# Interface mutations in a minibinder designed against HyCI

The surface covered by the binder on hydrogenase 3 maturation endopeptidase HyCI, from Thermoplasmata, consisted of two helical stretches and their neighboring loops. One stretch was largely polar and charged, while the other, together with the loop leading into it, exposed aliphatic and aromatic side chains.

Target sequence: MCIGNREGGDDSVGPYIADRLGSVNLESMKVIDAGTVPENYTSVVKRENPKILLIIDAVEMGLEPGEIRVVPKEKIGVMTISTHGIPISVLIGYLEKYVKDIIFIGIQPKVMSGKLTSVVKESGDRLVRILKENNLKTIKTLS

Starting binder, 70 residues in a three-helix design: MTEEERILAAFRRQFRELLERLKSKSKAERVRMMRAFVERVERIMKKKGLKGEPSQNFLDLAYFMLEQLE

Here is the predicted structure of the unmutated complex.
């Protein structure tokens, strides 16, 4: 599930990643371009019944622009994560009823207006490669 | 933007604002306020004929929050 605003600078990195993954038709992965309304796709998640749900979003983590982290569940509730609609912690709490492994992947933005920056775009491309290669364990956890 | 999308956008804002207001409330007040919100959402969805998947998904999230408060 990729989250973001296509017109919000680096907040568009989620939708960008969804576009990149959709073009390659990965056999073991279903891509959801959720945009700014991930709560509209909870029924899609329930129907797909995945073993693992990845949630990808631009999030302020206090890191250098383009840094990628797995965000632990305990940090999600205290972070300013996505201002889109329903709080992401509520969405995750609900979806945990249906999916045992929910992993939140955050990408540190540089700017949240205008166009997707090159540093964050390159990070999106790197994450696409990691996902294609099934190398999720190489992603650092936010400390 | 469709009428369903506009109504759901309003519901999302109201839900977010409600969650902030609940932080300062007792358990009984939180349940009462969330139940009132859920009932209002149900009434409006029925009146407007909102039966689509996005509307049901939102309502299910609202029910989930009410369950967590109870």
């Amino acid at each position: 599930m990729c989250i973001g605003n296509r017109e919000g600078g680096d907040d568009s990195v989620g939708p960008y990643i969804a576009d990149r993954l959709g073009s390659v038709n990965l056999e073991s992965m279903k891509v959801i371009d959720a945009g700014t309304v991930p709560e509209n796709y909870t029924s899609v998640v329930k129907r797909e019944n995945p073993k693992i749900l990845l949630i990808i979003d631009a999030v302020e983590m206090g890191l250098e622009p383009g840094e990628i982290r797995v965000v632990p569940k305990e940090k999600i509730g205290v972070m300013t994560i996505s201002t889109h609609g329903i709080p992401i912690s509520v969405l995750i709490g609900y979806l945990e009823k249906y999916v045992k492994d929910i992993i939140f992947i955050g990408i540190q933005p540089k700017v949240m207006s205008g166009k997707l920056t090159s540093v964050v775009k390159e990070s999106g491309d790197r994450l696409v490669r990691i996902l294609k290669e099934n190398n999720l364990k190489t992603i650092k956890t936010l400390s | 933007m469709t009428e369903e999308e506009r109504i759901l956008a309003a519901f999302r804002r109201q839900f977010r604002e409600l969650l902030e207001r609940l932080k300062s409330k007792s358990k009984a007040e939180r349940v009462r306020m969330m139940r009132a919100f859920v009932e209002r959402v149900e009434r409006i969805m029925k009146k407007k004929g909102l039966k689509g998947e996005p509307s049901q998904n939102f309502l299910d999230l609202a029910y989930f929050m009410l369950e967590q408060l109870e």

All structures and outcomes were predicted by computer, with nothing measured in the laboratory. In each round, a script mutated the incumbent, meaning the best design so far. At the outset, binder helix 1 lay against target E39, N40 and the G85–P87 loop, while helix 3 ran from target S43 and R47 across to Y94 and K97.

## Helix 2 and the contacts around target V90 and Y94

Round 1 tested K48Y, which, according to the prediction, made the binder no better or worse at holding the target. Neither lysine nor tyrosine at this helix 2 position kept a stable contact with HyCI, so trading a charge for an aromatic ring probably had little to act on. The starting design remained the incumbent.

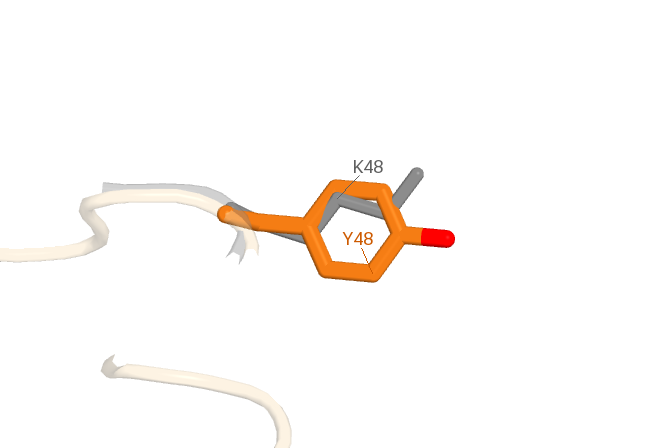
Binder mutation K48Y, with no target residue near enough to draw; close-ups show the old side chain in gray, the new one in orange and any target residues in blue. The close-ups each come from a single predicted structure, whose polar contacts are dashed; the text counts only contacts that most of the models share.

In round 2, D60Q was predicted to be binding-neutral. On helix 3, the longer, uncharged glutamine rested against target Y94 as the aspartate had, suggesting that this contact did not require a negative charge. Binder N57 gained a hydrogen bond to target T42 without evident benefit, and the mutation was not kept.

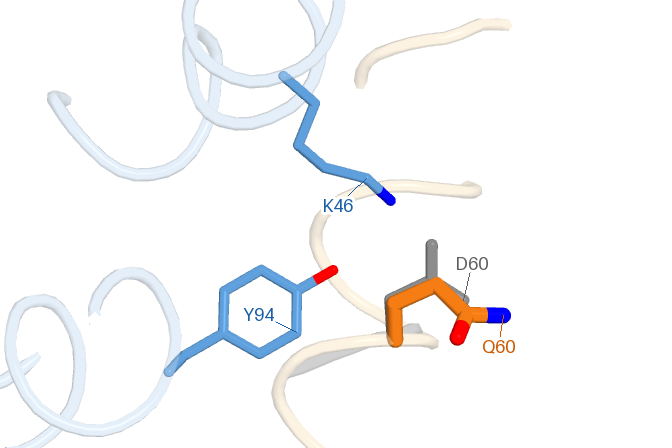
Binder mutation D60Q beside target K46 and Y94.

Applied to the incumbent in round 3, L61N and M65V together disfavored modelled binding. On helix 3, L61 had packed against target E39 and Y94, and M65 against target V90. The mutant could not be placed reliably on the target, leaving its contacts unknown. A polar amide at 61 and a shorter side chain at 65 may both have reduced nonpolar packing, but their effects could not be separated. Both were discarded.

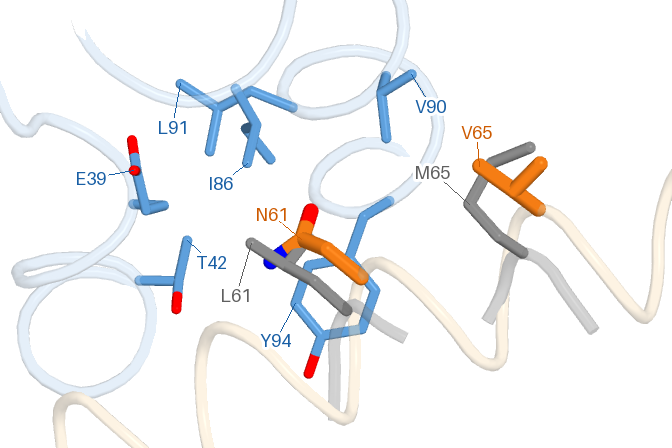
Binder mutations L61N and M65V with target E39, I86, V90 and Y94.

Round 4 introduced L19F, which left the binder's predicted hold on the target about the same. The helix 1 leucine had touched target P87, and the larger phenylalanine reached both P87 and V90. However, binder M65 lost its packing against V90, as did binder N57 against target S43, so gains and losses may have cancelled. Leucine was retained.

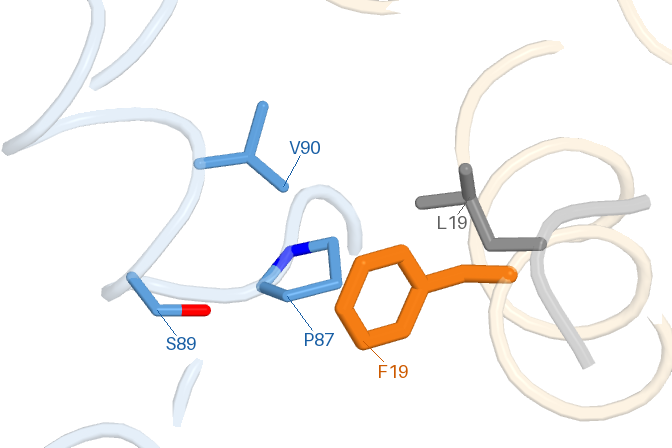
Binder mutation L19F near target P87, S89 and V90.

In round 5, the combination of G52S and L61I was a gain for predicted binding. Binder position 52, in a loop, had no persistent target contact as either glycine or serine. Isoleucine at 61 preserved the leucine's contacts with target E39 and Y94 and added target I86. Elsewhere, binder F15 gained packing against target V90 and binder P54 against target N40, while binder E53 stopped packing against target S43.

Isoleucine branches closer to the backbone than leucine and may have fitted this surface better, although an indirect contribution from the serine could not be excluded. Both mutations entered the new incumbent.

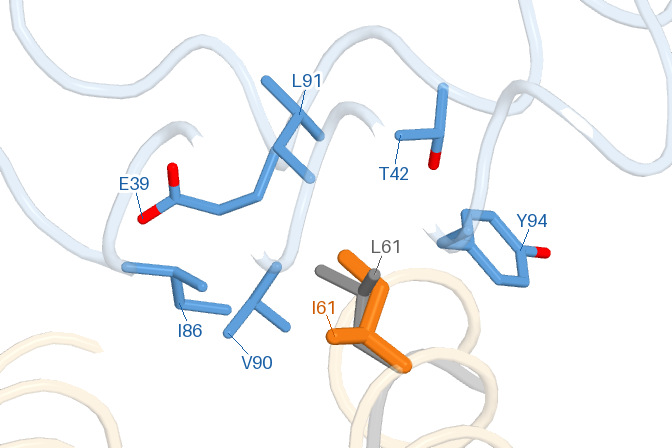
Binder mutation L61I among target E39, T42, I86, V90, L91 and Y94.

Made together in round 6, D60K and I61M strongly disfavored computed binding. Both original residues had leaned on target Y94, with I61 also meeting E39 and I86, but no dependable arrangement emerged for the mutant complex. Lysine might have been repelled by nearby target K46, and flexible methionine might have fitted less snugly than isoleucine. Neither mutation was tested alone, and neither was kept.

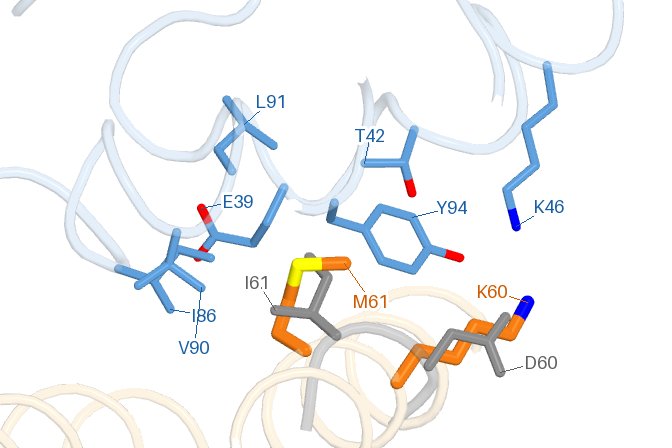
Binder mutations D60K and I61M with target E39, K46, I86 and Y94.

## Helix 2 and the contacts around target E39

According to the prediction for round 7, E29A made the binder neither better nor worse at holding the target. This helix 2 position did not engage HyCI steadily before or after the loss of its carboxylate, consistent with a site outside the interface. The incumbent was unchanged.

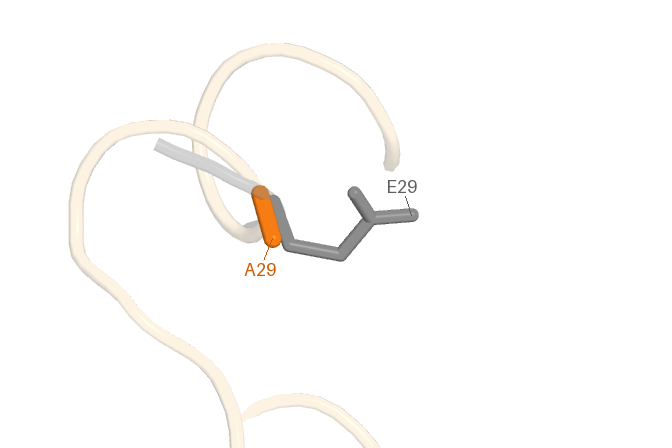
Binder mutation E29A, with no target residue close enough to be shown.

In round 8, R12K was a predicted gain for binding. The helix 1 arginine had formed a salt bridge with target E39 and a hydrogen bond to N40, while packing against V37, E39 and G85. Lysine preserved both polar interactions and packed against target E39 and I86. Its smaller charged group may have been easier to accommodate between the acidic side chain and the target loop. K12 was carried forward.

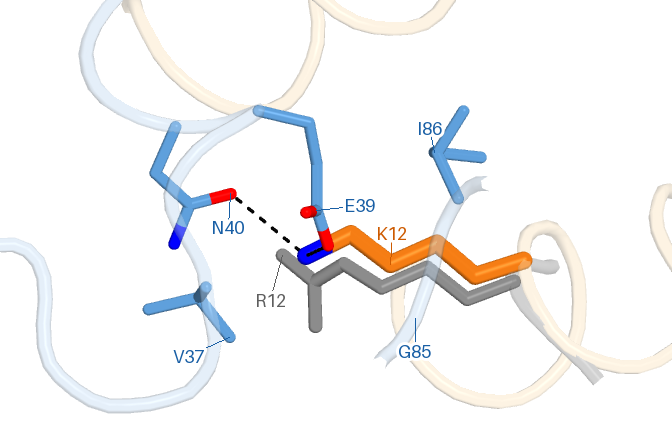
Binder mutation R12K with target V37, E39, N40, G85 and I86.

## Along the binding face of helix 3

Applied to this incumbent in round 9, F64E strongly disfavored predicted binding. The phenylalanine had lain across target G93, Y94 and K97. Glutamate instead touched V90, G93 and Y94, and the binder shifted on the target. New contacts formed from binder M65 to target V78 and from binder Q68 to target S89 and V90. Meanwhile, binder K12 and F15 parted from target I86 and V90, respectively, and binder E53 lost its salt bridge to target R47.

Glycine leaves a shallow space on a helix, and the broad ring probably covered the space at target G93 better than a carboxylate could. The mutation was rejected.

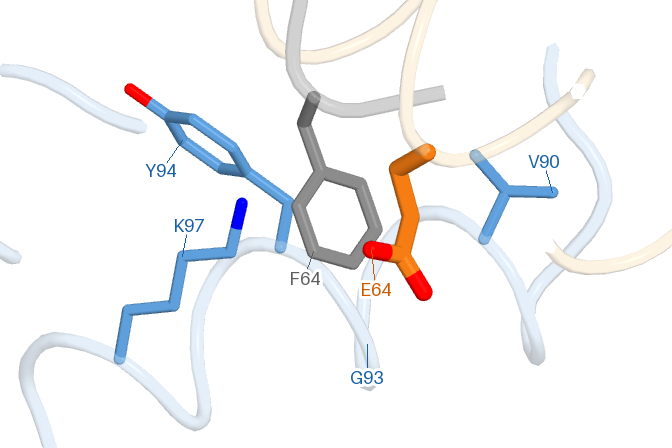
Binder mutation F64E against target V90, G93, Y94 and K97.

In round 10, the model indicated that I61K made the binder far worse at holding the target. Isoleucine had rested on target Y94, whereas the lysine variant yielded no trustworthy placement. A likely cause was the cost of partly burying a charge near target I86, V90 and L91, which the proximity of acidic E39 apparently did not offset. I61 stayed.

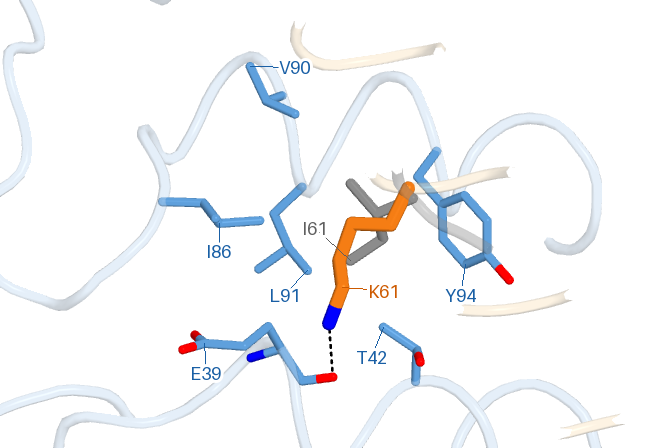
Binder mutation I61K with target E39, I86, V90, L91 and Y94.

N57K, in round 11, was a large loss for computed binding. The asparagine had hydrogen-bonded to the backbone of target N40 and to T42 and S43, also packing against S43. Lysine merely lay against N40. The hydrogen bonds from binder K12 to target N40 and from binder E53 to target S43 disappeared too, as did K12's contact with target I86, although binder F15 gained one with target P87. A short amide can both donate and accept hydrogen bonds, a role that a long, donor-only side chain presumably could not fill. N57 was retained.

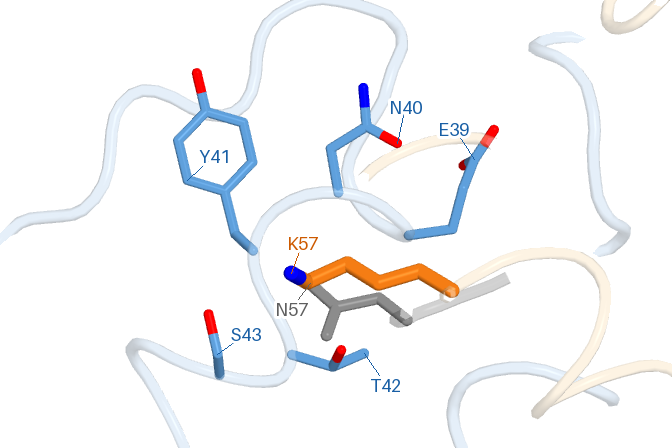
Binder mutation N57K beside target E39, N40, Y41, T42 and S43.

Introduced into the incumbent in round 12, E67H was binding-neutral in the model. Glutamate had formed a salt bridge with target K97, while histidine found no lasting partner, and binder K12 lost contact with target I86. The bridge apparently contributed little, as is common for ion pairs exposed to water. The mutation was not adopted.

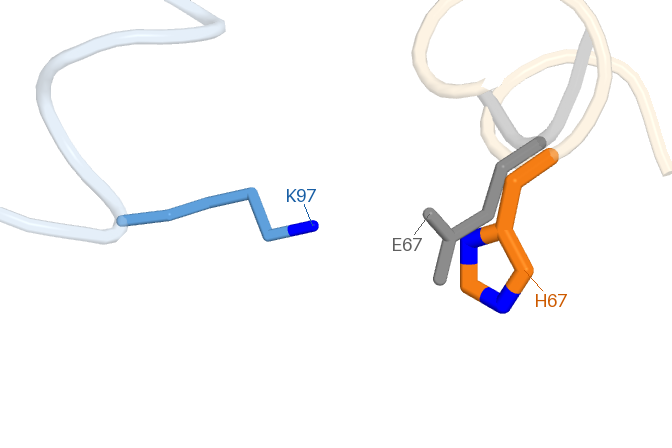
Binder mutation E67H near target K97.

In round 13, F64I was predicted to make the binder much worse at holding the target. Isoleucine kept the ring's contacts with target G93 and Y94 but touched V90 in place of K97, and the binder moved. Binder E53 paired with target K46 and binder N57 engaged target Y94, while binder K12 lost its salt bridge to target E39 and its packing against E39 and I86. Hydrophobicity alone therefore seemed insufficient at position 64, and phenylalanine remained.

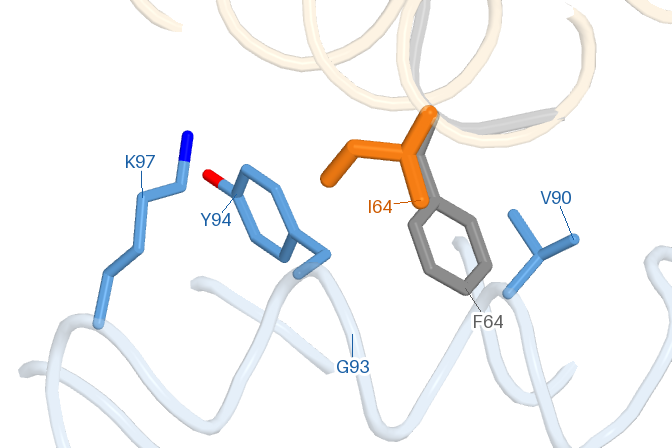
Binder mutation F64I with target V90, G93, Y94 and K97, the old binder superimposed on the new pose.

## Position 12 and the C-terminus

K12I, tested in round 14, was a large predicted loss for binding. Isoleucine packed against target E39 and G85 but could not reproduce the lysine's salt bridge to E39 or hydrogen bond to N40, and it did not reach I86. Since arginine and lysine had both supplied the polar interactions, their absence was the likeliest explanation. The incumbent kept K12.

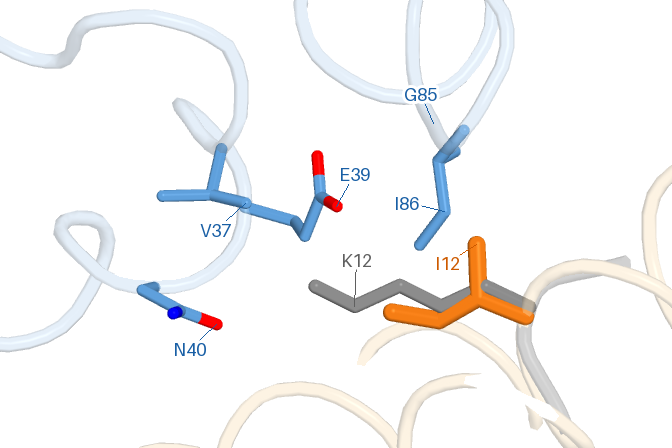
Binder mutation K12I with target V37, E39, N40, G85 and I86.

Applied in round 15, K12F strongly disfavored modelled binding. The lysine's links to target E39 and N40 gave way to a complex too uncertain for contacts to be assigned. Like isoleucine, phenylalanine offered neither a charge nor a side-chain hydrogen-bond donor, and its bulk may also have crowded the target loop. It was discarded.

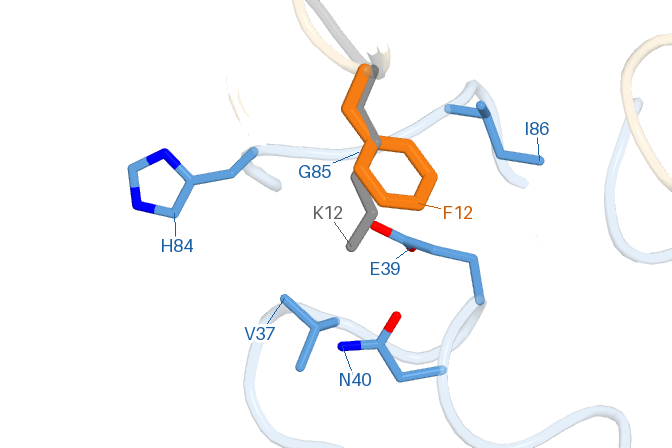
Binder mutation K12F with target V37, E39, N40, H84, G85 and I86.

According to the prediction for round 16, E70Q made the binder better at holding the target. The mutation removed a negative charge from the C-terminal residue, but neither side chain touched HyCI consistently, so the contacts did not explain the gain. Q70 became part of the incumbent.

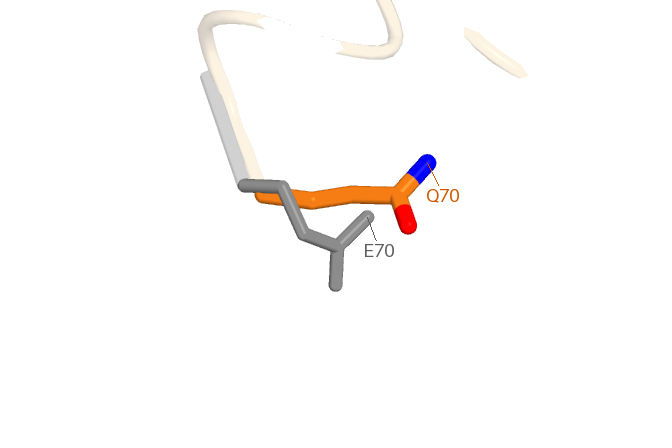
Binder mutation E70Q, with no target residue within drawing range.

## Helix 3 opposite target Y94

In round 17, I61F was a large loss for predicted binding. Isoleucine had been in contact with target I86 and Y94, and the model could not position the phenylalanine variant with confidence. The ring was nonpolar but probably too large or rigid for a site that had accommodated leucine and isoleucine. The mutation was dropped.

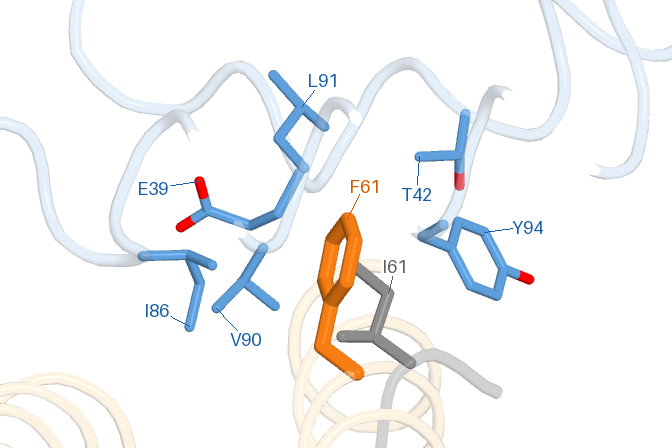
Binder mutation I61F among target E39, T42, I86, V90, L91 and Y94.

Made on the incumbent in round 18, F64V strongly disfavored computed binding. Valine met target V90, G93 and Y94 without the ring's contact to K97, and the binder again changed position. Binder E53 formed a salt bridge with target K46, and binder N57 hydrogen-bonded to target K46 and Y94, while binder K12 and F15 separated from target E39 and V90, respectively. Every replacement tried at 64 had thus displaced the binder, suggesting that the ring's breadth helped set its orientation. F64 was kept.

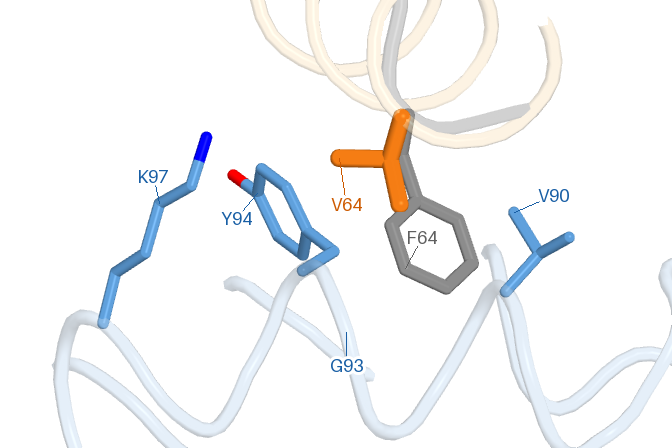
Binder mutation F64V with target V90, G93, Y94 and K97, the old binder overlaid on the new pose.

## The interface as a whole

The best design overall carried R12K, G52S, L61I and E70Q. It was predicted to bind far better than the starting design, and its interface was modelled with confidence.

Final binder sequence: MTEEERILAAFKRQFRELLERLKSKSKAERVRMMRAFVERVERIMKKKGLKSEPSQNFLDIAYFMLEQLQ

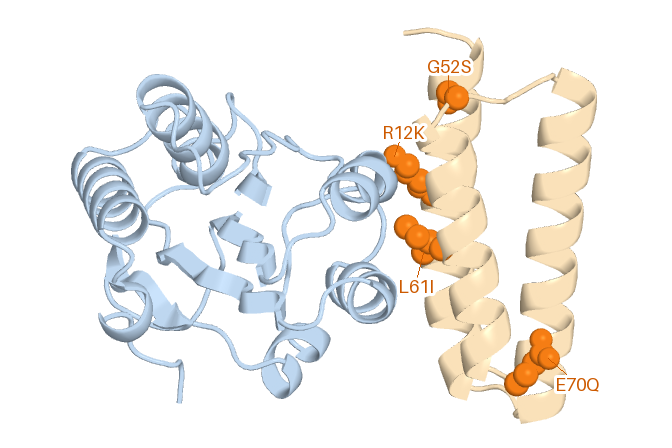
The whole final complex, with the target in pale blue, the binder in pale orange and side chains that differ from the start as orange spheres.

On the polar side of the site, the predictions favored a positive side chain at binder position 12, lysine over arginine, to engage target E39 and N40. They also favored the compact amide of N57 against target N40, T42 and S43. On the nonpolar side, they favored a medium-sized, branched aliphatic residue at 61 between target I86 and Y94, with isoleucine doing best in the company of S52, and phenylalanine at 64 across target G93, Y94 and K97. Binder F15, R16, E53, P54 and F58 also contacted the target but were never varied, and the preference for Q70 remained unexplained.

The mutations tried singly at 19, 29, 48, 60 and 67 made little computed difference. The choices to avoid, according to the predictions, were nonpolar residues at 12, lysine at 57, a positive charge or bulky ring at 61, and acidic or smaller aliphatic side chains at 64.